The target is GTP pyrophosphokinase from Enterococcaceae, possibly a single domain of it, and the binder is a 68-residue minibinder.

Target sequence: MRVICSYSDDIYTLIDSLSHHPDIKILKIKNYLEHPKPSGYRSVHVLIEVPVYFLKETKQMTVEIQFRTIAMDFWASLEHSLRYKNDWKSPELSEKLQTIADNINDLENDMLTIRKAIDRLDD

Starting binder sequence: DEREILRVVYRSFLETLRRNGLDPRGDDPDARFQRRAFRLMVRVLFGDDPADAIDFDGDFSAFERLLQ

Predicted structure:
């Protein structure tokens, strides 16, 4: 399951809201925003356990949720499309895709810093 | 063809924004941010000339002329 947000702070807000839901148990969090994959892939993966209500019984089901920003979701789609179409494992393409992911992350962090500064002025 | 690849990338960008409830040409802050990120992606992949044609205010006319 994939959840797309505009900015990275929205991801943490949603995960926090999820953690307060009485029927949801968070089993594991993999924070690839803080620890990106070598390719530059960034997201937060959350493994949850939720009740599913059948006619005669309730079962606990495990679901993985992938939280991404719009820009990182587009990056992932672009990476897939470019590698598929070119059908090569070019080091130059991999390096460019990693550079894009790192630069997008920096851009998102700058915006988040601006948002936090504005919020503190309103306190 | 590099230009054809750029056309595919551009169409994918427009679709991604619309799919997420954003107007690619709109003036809301989220749409402006995504255009800034798109310009950055284009610069890394295709160089300065096509990236510099991307307007942050949502006028893609110059960029679209490059794709002809």
């Amino acid at each position: 399951m994939r959840v797309i947000c505009s900015y990275s702070d929205d991801i943490y807000t949603l995960i926090d809201s999820l953690s307060h839901h009485p029927d949801i148990k968070i089993l594991k969090i993999k924070n690839y925003l803080e620890h990106p994959k070598p390719s530059g892939y960034r997201s937060v993966h959350v493994l949850i356990e939720v009740p599913v209500y059948f006619l005669k019984e309730t079962k606990q089901m495990t679901v993985e949720i992938q939280f991404r920003t719009i820009a990182m979701d587009f990056w992932a789609s672009l990476e897939h499309s470019l590698r598929y179409k070119n059908d090569w494992k070019s080091p130059e393409l991999s390096e460019k895709l990693q550079t894009i992911a790192d630069n997008i992350n920096d851009l998102e962090n700058d915006m988040l810093t601006i948002r936090k500064a504005i919020d503190r002025l309103d306190d | 063809d590099e230009r054809e690849i750029l056309r595919v990338v551009y169409r994918s960008f427009l679709e991604t924004l619309r799919r997420n409830g954003l107007d690619p040409r709109g003036d809301d802050p989220d749409a402006r941010f995504q255009r800034r990120a798109f310009r950055l992606m284009v610069r890394v992949l295709f160089g300065d000339d096509p990236a510099d044609a991307i307007d942050f205010d949502g006028d893609f006319s110059a960029f679209e002329r490059l794709l002809q």

The structures and binding effects described here are all computed, not measured, and could be wrong.

The first variant carried Phe13→Leu/Arg36→Glu/Leu40→Ala. It came out far behind the starting design in the prediction, so the starting design remained the working design. Before the change, the binder's Phe13 on helix 1 lay against the target's Phe74, while Arg36 and Leu40 on helix 2 touched the target's Leu107 and Asn103. No reliable placement was predicted for the variant, so its new contacts cannot be read. All three mutations altered side chains at the interface, two of them by trimming hydrophobic bulk, and the loss cannot be assigned to any one.

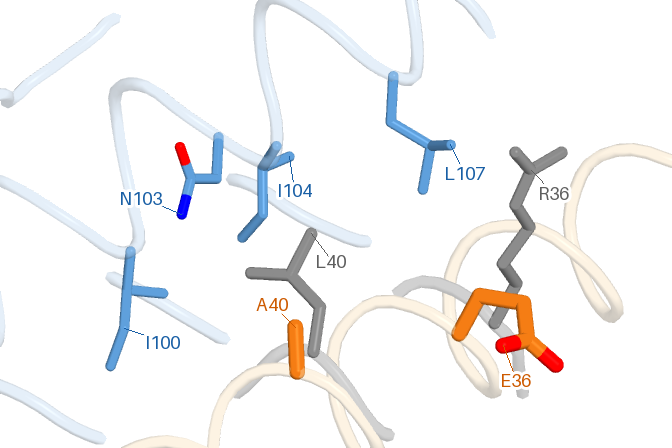
Arg36→Glu and Leu40→Ala, with the variant laid onto the earlier design's pose; old side chains are gray, new ones orange, and the target's Ile100, Asn103, Ile104 and Leu107 blue. Only one of the repeated predictions is pictured each time, with dashes for its possible hydrogen bonds; only those that persist from model to model count as bonds in the text.

Next came Val44→Phe/Leu45→Met, neighbors on helix 2. Predicted binding was far weaker, and the working design stood. Val44 had sat against the target's Lys96, Thr99 and Ile100; Phe44 kept Ile100 and reached Asn103, but gave up the other two. Leu45 had touched Leu82, Lys96 and Ile100, of which Met45 kept only Ile100. The larger aromatic ring probably fitted poorly where a small valine had been, though the pair was tested together.

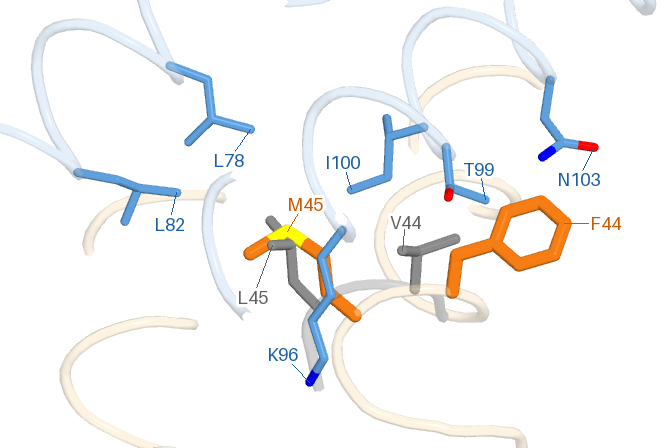
Val44→Phe and Leu45→Met beside the target's Leu78, Leu82, Lys96, Thr99, Ile100 and Asn103.

Phe33→Lys was then tried alone on helix 2. It was predicted to be severely damaging, and Phe33 was kept. That phenylalanine had rested on the target's Tyr7, Leu107, Glu108 and Met111, a largely hydrophobic patch. The lysine variant gave no trustworthy pose. A likely reason for the loss is that a charged side chain replaced an aromatic one beside Leu107 and Met111.

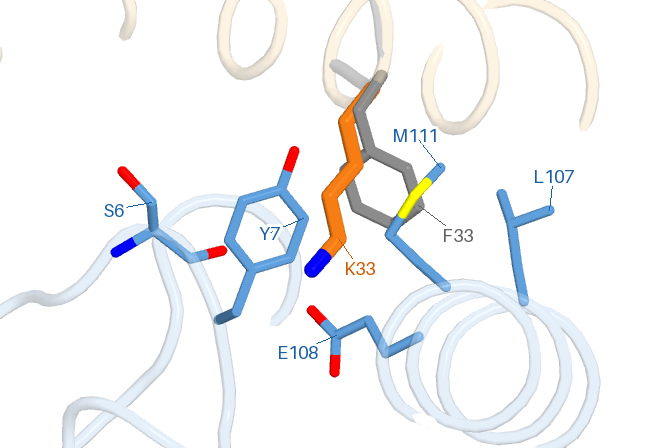
Phe33→Lys, with the variant laid onto the earlier design's pose, near the target's Ser6, Tyr7, Leu107, Glu108 and Met111.

The following variant combined Ile5→Leu/Ser12→Thr on helix 1 with Met41→Ile on helix 2. It came out ahead in the prediction and became the working design. Leu5 made firmer contact with the target's Leu82 than Ile5 had. Ser12 had hardly met Phe74, whereas Thr12 lay against Phe74, Ser77 and Leu78 and hydrogen-bonded to Ser81. Ile41 kept Met41's contacts with Phe74, Ile100 and Ile104 and added Leu78. The extra hydrophobic contact may explain the gain, but the three mutations were not separated.

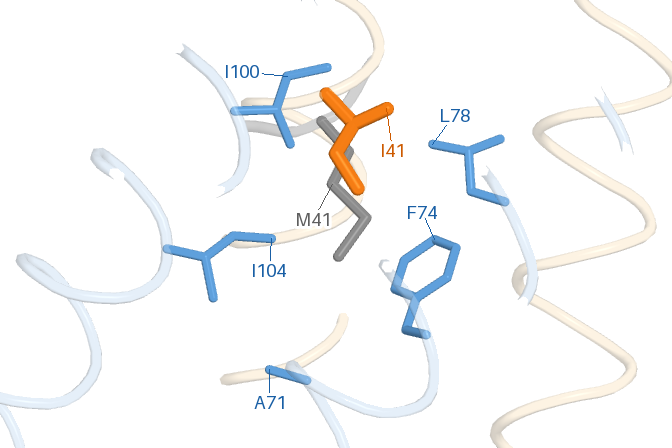
Met41→Ile among the target's Ala71, Phe74, Leu78, Ile100 and Ile104.

On that new background, Leu22→Ser/Phe38→Trp/Val44→Ile was tested. Predicted binding was far weaker, and none of the three was carried forward. Leu22, in the loop between the first two helices, had touched the target's Ile70; Phe38 had met Phe74, and Val44 had covered Lys96, Thr99 and Ile100. With no dependable pose for the variant, the contacts do not show which change mattered. Polar serine in place of leucine beside Ile70 is one plausible contributor.

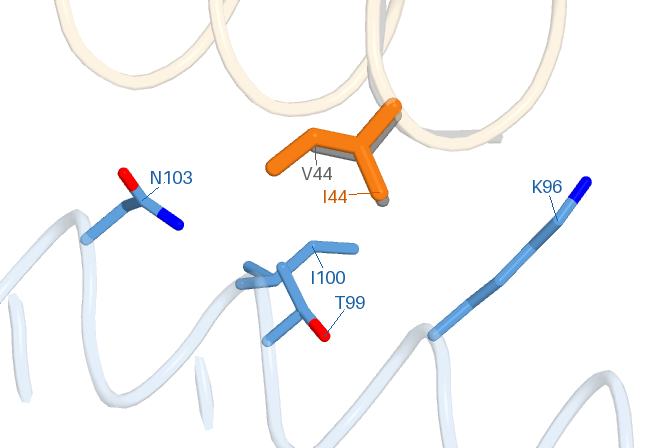
Val44→Ile near the target's Lys96, Thr99, Ile100 and Asn103.

Asp30→Glu/Arg36→Gln, both on helix 2, followed. The pair was predicted to destabilize the complex strongly, so Asp30 and Arg36 stayed. Asp30 had hydrogen-bonded to the target's Ser6; Glu30 still touched Ser6, and Ile70 as well, but without the hydrogen bond. Arg36 had only grazed Leu107 and Met111, and Gln36 grazed Leu107 alone. The longer acid may have been less suited to bonding with Ser6, although the glutamine change was present too.

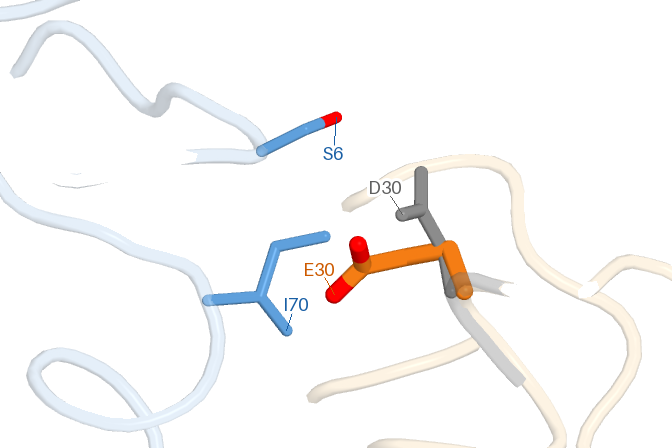
Asp30→Glu beside the target's Ser6 and Ile70.

Ala37→Gln was a single mutation in the middle of helix 2. It fell far behind in the prediction, and the working design kept Ala37. The alanine had only brushed the target's Leu107, whereas Gln37 made fuller contact with it. Elsewhere, the binder's Asn20 lost Ile70, Gln34 lost Ala71 and Ile41 lost Leu78. The longer, polar side chain probably disturbed the surrounding hydrophobic packing, so its own added contact was no sign of a better fit.

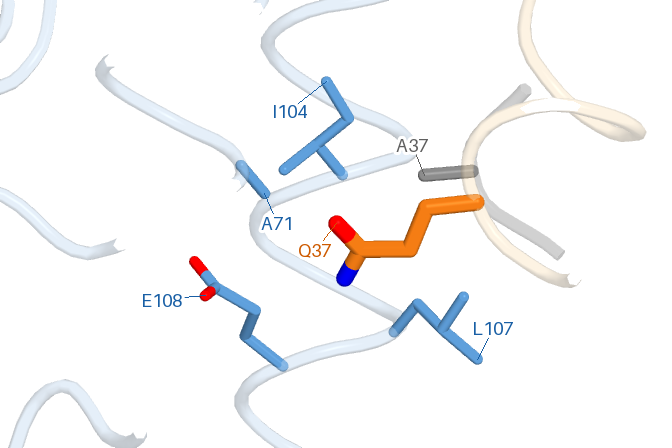
Ala37→Gln near the target's Ala71, Ile104, Leu107 and Glu108.

Val9→Ile, on helix 1, changed one hydrophobic side chain for a slightly larger one. Predicted binding was weaker, a plain loss rather than a large one, and Val9 was retained. Both residues lay against the target's Leu78, and Leu40 of the binder even gained contact with Ile104. The contacts therefore do not explain the result; slight crowding from the added bulk is only a possibility.

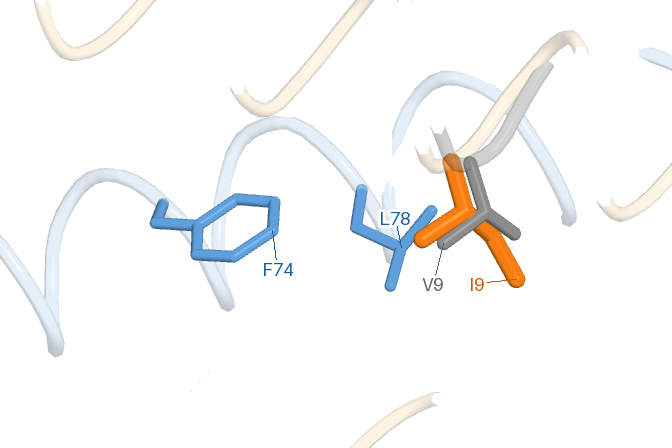
Val9→Ile against the target's Phe74 and Leu78.

Another variant joined Phe13→Glu on helix 1 to Phe33→Tyr on helix 2. It was predicted to be heavily damaging and was not adopted. Glu13 still touched the target's Phe74, as Phe13 had, but placed a negative charge against an aromatic ring, a likely cost. Tyr33 kept Leu107 and Met111 but lost Glu108. The binder's Phe38 also lost Phe74. Since both phenylalanines changed, the prediction does not say how well Tyr33 would do alone.

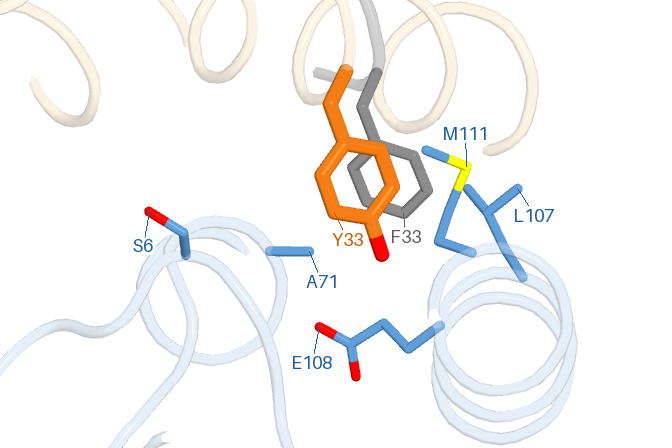
Phe33→Tyr near the target's Ser6, Ala71, Leu107, Glu108 and Met111.

With Leu22→Asp/Leu40→Phe/Val44→Thr, the predicted result was again a large loss, and the working design was unchanged. Leu22 had touched the target's Ile70, Leu40 had covered Asn103 and Leu107, and Val44 had met Lys96, Thr99 and Ile100. No confident arrangement emerged for the replacements. Putting a charge near Ile70 probably hurt, but the larger side chain at 40 and the more polar one at 44 could each have contributed.

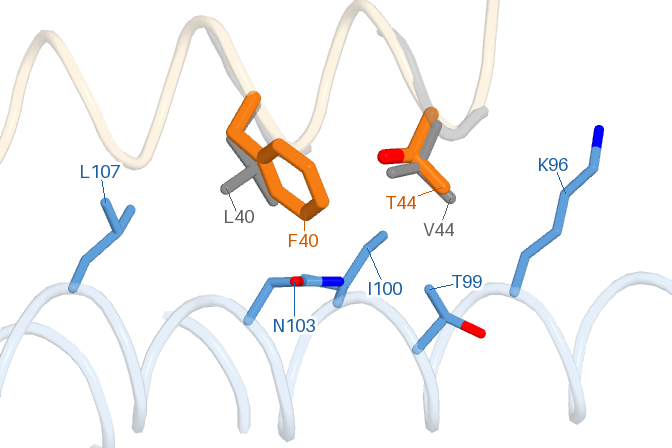
Leu40→Phe and Val44→Thr near the target's Lys96, Thr99, Ile100, Asn103 and Leu107.

Thr12→Ser/Leu40→Ser came next, returning position 12 to its starting residue. Predicted binding was much weaker, so Thr12 and Leu40 remained. Ser12 lost the threonine's contacts with the target's Ser77 and Leu78 and its hydrogen bond to Ser81, leaving only a light touch on Phe74. Ser40 hydrogen-bonded to Asn103 but no longer covered Leu107. The new polar contact probably did not repay the lost hydrophobic surface, though the two positions cannot be judged apart.

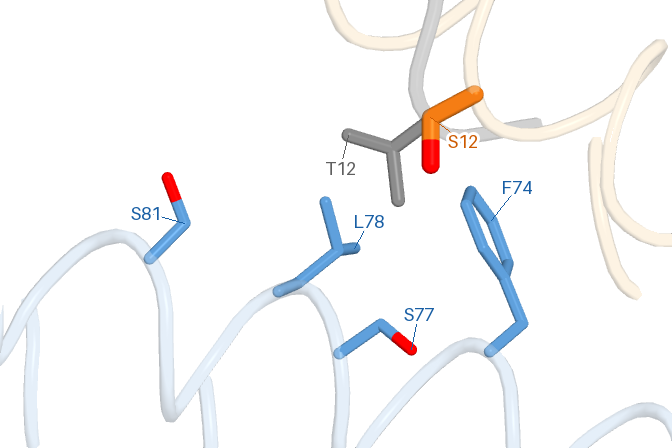
Thr12→Ser beside the target's Phe74, Ser77, Leu78 and Ser81.

Gln34→Leu was tested alone on helix 2. It was predicted to be advantageous, and the leucine entered the working design. Gln34 had rested on the target's Ile70 and Ala71; Leu34 held both and added Phe74. The binder's Phe33 also gained Ala71, and Ala37 gained Ile104. Here the mutation stood by itself, so the predicted gain belongs to it. A hydrophobic side chain probably suits these nonpolar neighbors better than an amide does.

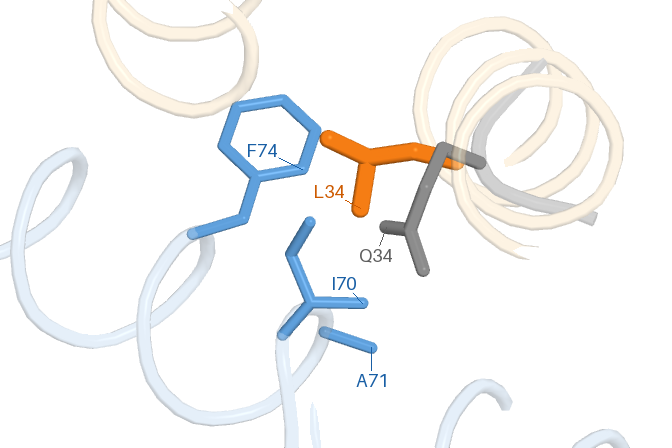
Gln34→Leu against the target's Ile70, Ala71 and Phe74.

The updated design then received Glu4→Ser/Leu5→Met on helix 1 and Leu45→Tyr on helix 2. It dropped far behind in the prediction, and all three mutations were left out. Glu4 had formed a salt bridge with the target's Lys85, which Ser4 replaced with a hydrogen bond. Met5 kept a faint touch on Leu82 but lost Asn86. Tyr45 retained Lys96 and Ile100, and its side chain hydrogen-bonded to the backbone of Lys96. Losing the charge pair at Lys85 may have contributed, but no single cause was isolated.

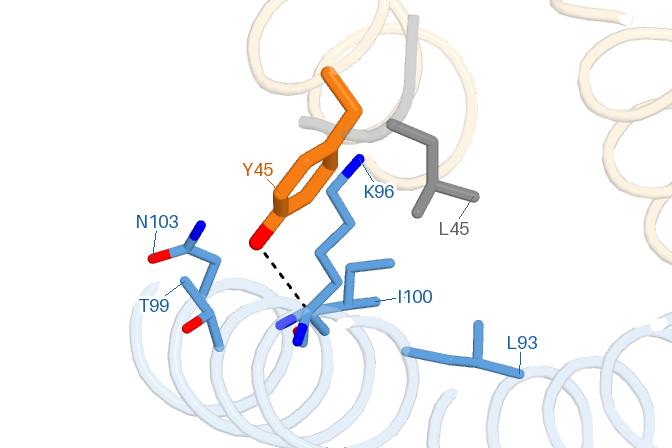
Leu45→Tyr near the target's Leu93, Lys96, Thr99, Ile100 and Asn103.

Glu4→Asp/Leu22→Trp/Ile41→Glu formed the next variant. It was predicted to destabilize the complex greatly, and the working design held. Glu4 had paired with the target's Lys85, Leu22 had lightly touched Ile70, and Ile41 had lain among Phe74, Leu78, Ile100 and Ile104. The variant's pose was too uncertain to compare contacts. The most plausible problem was a charged glutamate in that hydrophobic setting at 41, but the other two changes remain possible contributors.

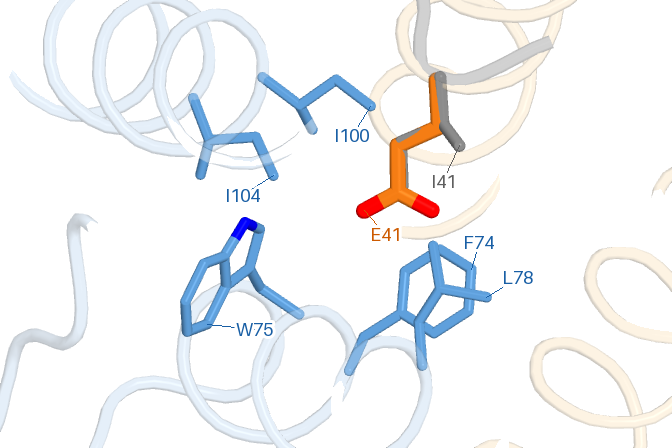
Ile41→Glu amid the target's Phe74, Trp75, Leu78, Ile100 and Ile104.

Val8→Leu/Leu45→Met paired a helix 1 change with one on helix 2. Together they were predicted to be tolerated, with binding about level, and the working design was not replaced. Val8 had touched the target's Leu82 and Lys85; Leu8 kept Leu82 and exchanged Lys85 for Ser81. Met45 kept Ile100, while its backbone hydrogen-bonded to Lys96. Both replacements were still hydrophobic, which may be why little changed overall.

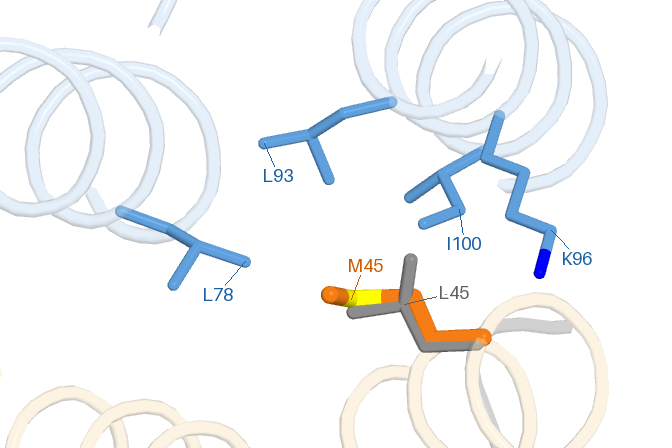
Leu45→Met near the target's Leu78, Leu93, Lys96 and Ile100.

Asp49→Glu, on helix 3, was tried alone. The prediction showed essentially no difference, and Asp49 stayed. Neither side chain had a steady contact with the target. The mutation also preserved the negative charge, so a neutral result fits a conservative change away from the interface.

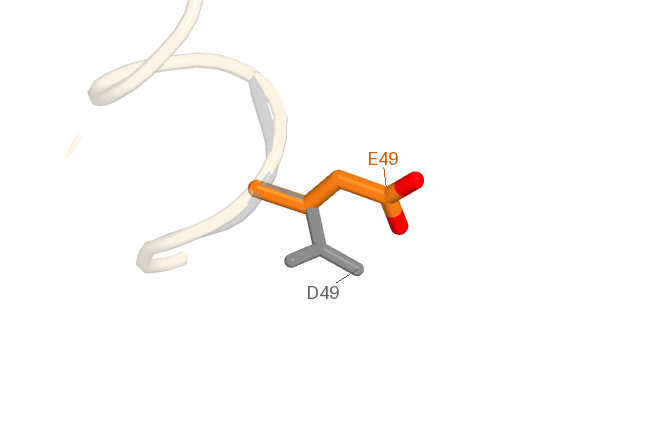
Asp49→Glu on the binder's helix 3, with no target residue close enough to be drawn.

Thr16→Met/Phe33→Lys brought lysine back to position 33, now alongside a helix 1 mutation. This variant was predicted to bind about as well as the working design, which was kept. Met16 held the target's Phe74 and added Asp73. Lys33 lost Leu107 but formed a salt bridge with Glu108, and its side chain hydrogen-bonded to the backbone of Ser6. Those polar contacts may have offset the lost aromatic one. Why lysine fared so much worse earlier is unresolved, since both the background and position 16 differed.

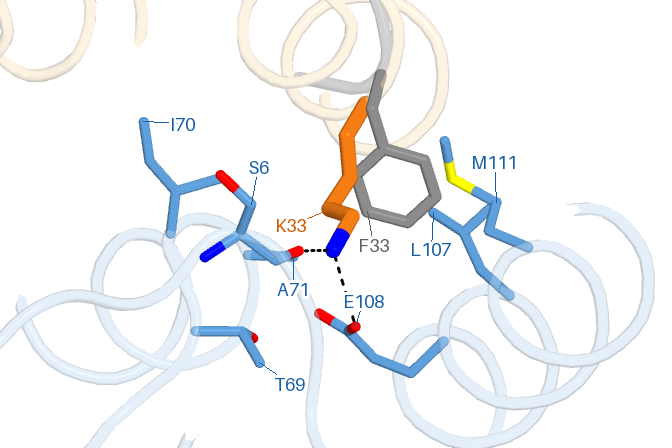
Phe33→Lys near the target's Ser6, Thr69, Ile70, Ala71, Leu107, Glu108 and Met111.

Phe63→Gln was a single change on helix 4. It was predicted to be neutral, and Phe63 remained. Neither residue steadily touched the target, which probably accounts for the small effect. Minor shifts elsewhere, including a lost contact between the binder's Leu34 and the target's Ala71, came with no clear change in predicted binding.

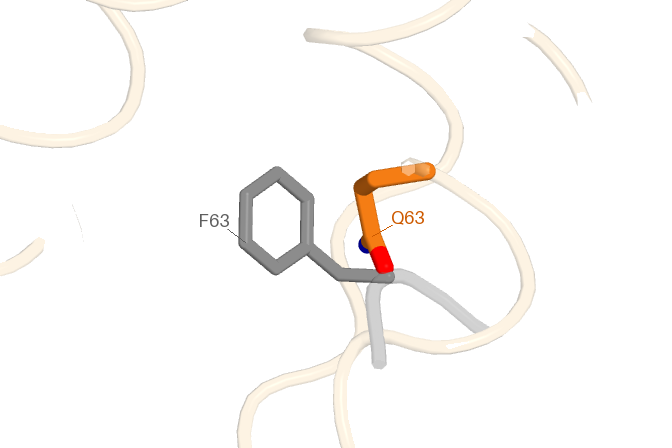
Phe63→Gln on the binder's helix 4, with the old binder laid onto the new pose and no target residue close enough to be drawn.

Leu5→Ile/Ala37→Val returned position 5 to its starting residue and enlarged position 37. The variant came out ahead in the prediction and became the working design. Ile5 brushed the target's Leu82 and Asn86 just as Leu5 had. Val37 kept Ala37's contact with Ile104 and added Phe74, while the binder's Val44 gained Thr99. A modest increase in hydrophobic contact at 37 is a likely reason, although the pair was not split.

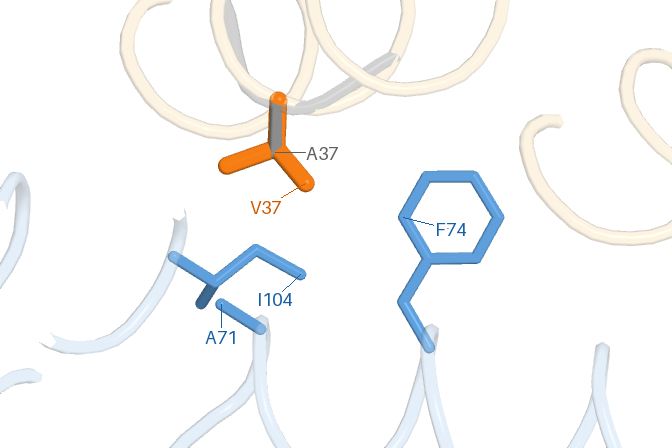
Ala37→Val beside the target's Ala71, Phe74 and Ile104.

This last working design was the overall best, predicted to bind far more strongly than the starting design. It differs from the start by Ser12→Thr, Gln34→Leu, Ala37→Val and Met41→Ile.

Final binder sequence: DEREILRVVYRTFLETLRRNGLDPRGDDPDARFLRRVFRLIVRVLFGDDPADAIDFDGDFSAFERLLQ

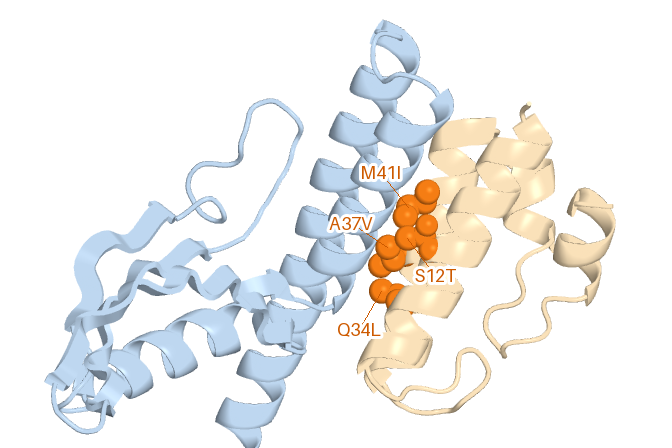
The whole final complex, with the target pale blue, the binder pale orange, and side chains that differ from the start shown as orange spheres.

The predictions favor a binder that lays two helices over the target's hydrophobic surface around Phe74, Leu78, Ile100 and Ile104. On helix 1, Val9, Thr12, Phe13 and Thr16 face this region; on helix 2, Leu34, Val37, Leu40, Ile41, Val44 and Leu45 do most of the work. The clearest single lesson is at 34, where leucine was favored over glutamine. At 37, valine was favored in a pair, while glutamine alone was strongly disfavored. Isoleucine at 41 and threonine at 12 arrived together in a favored variant, so their separate shares are unknown.

Size matters as well as polarity. Isoleucine at 9 was disfavored on its own, and every replacement tried at 40 and 44 belonged to a strongly disfavored combination, so keeping leucine and valine there is the cautious choice. Position 45 looks more forgiving, since methionine was tolerated in one pair. Phe33 suits the patch around Leu107 and Met111, but lysine's two different results leave its necessity open.

Around the edges, the predictions favor retaining polar partners: Arg19 with the target's Asp73, and Asp30 with Ser6. Glu4 paired with Lys85 in some of the models, and both variants that replaced it fared badly, though always with other changes. What to avoid is mainly charge or long polar side chains against the hydrophobic center, and extra bulk where a small residue already fits. Changes at 49 and 63, away from the interface, had little predicted effect and offer little to gain in binding.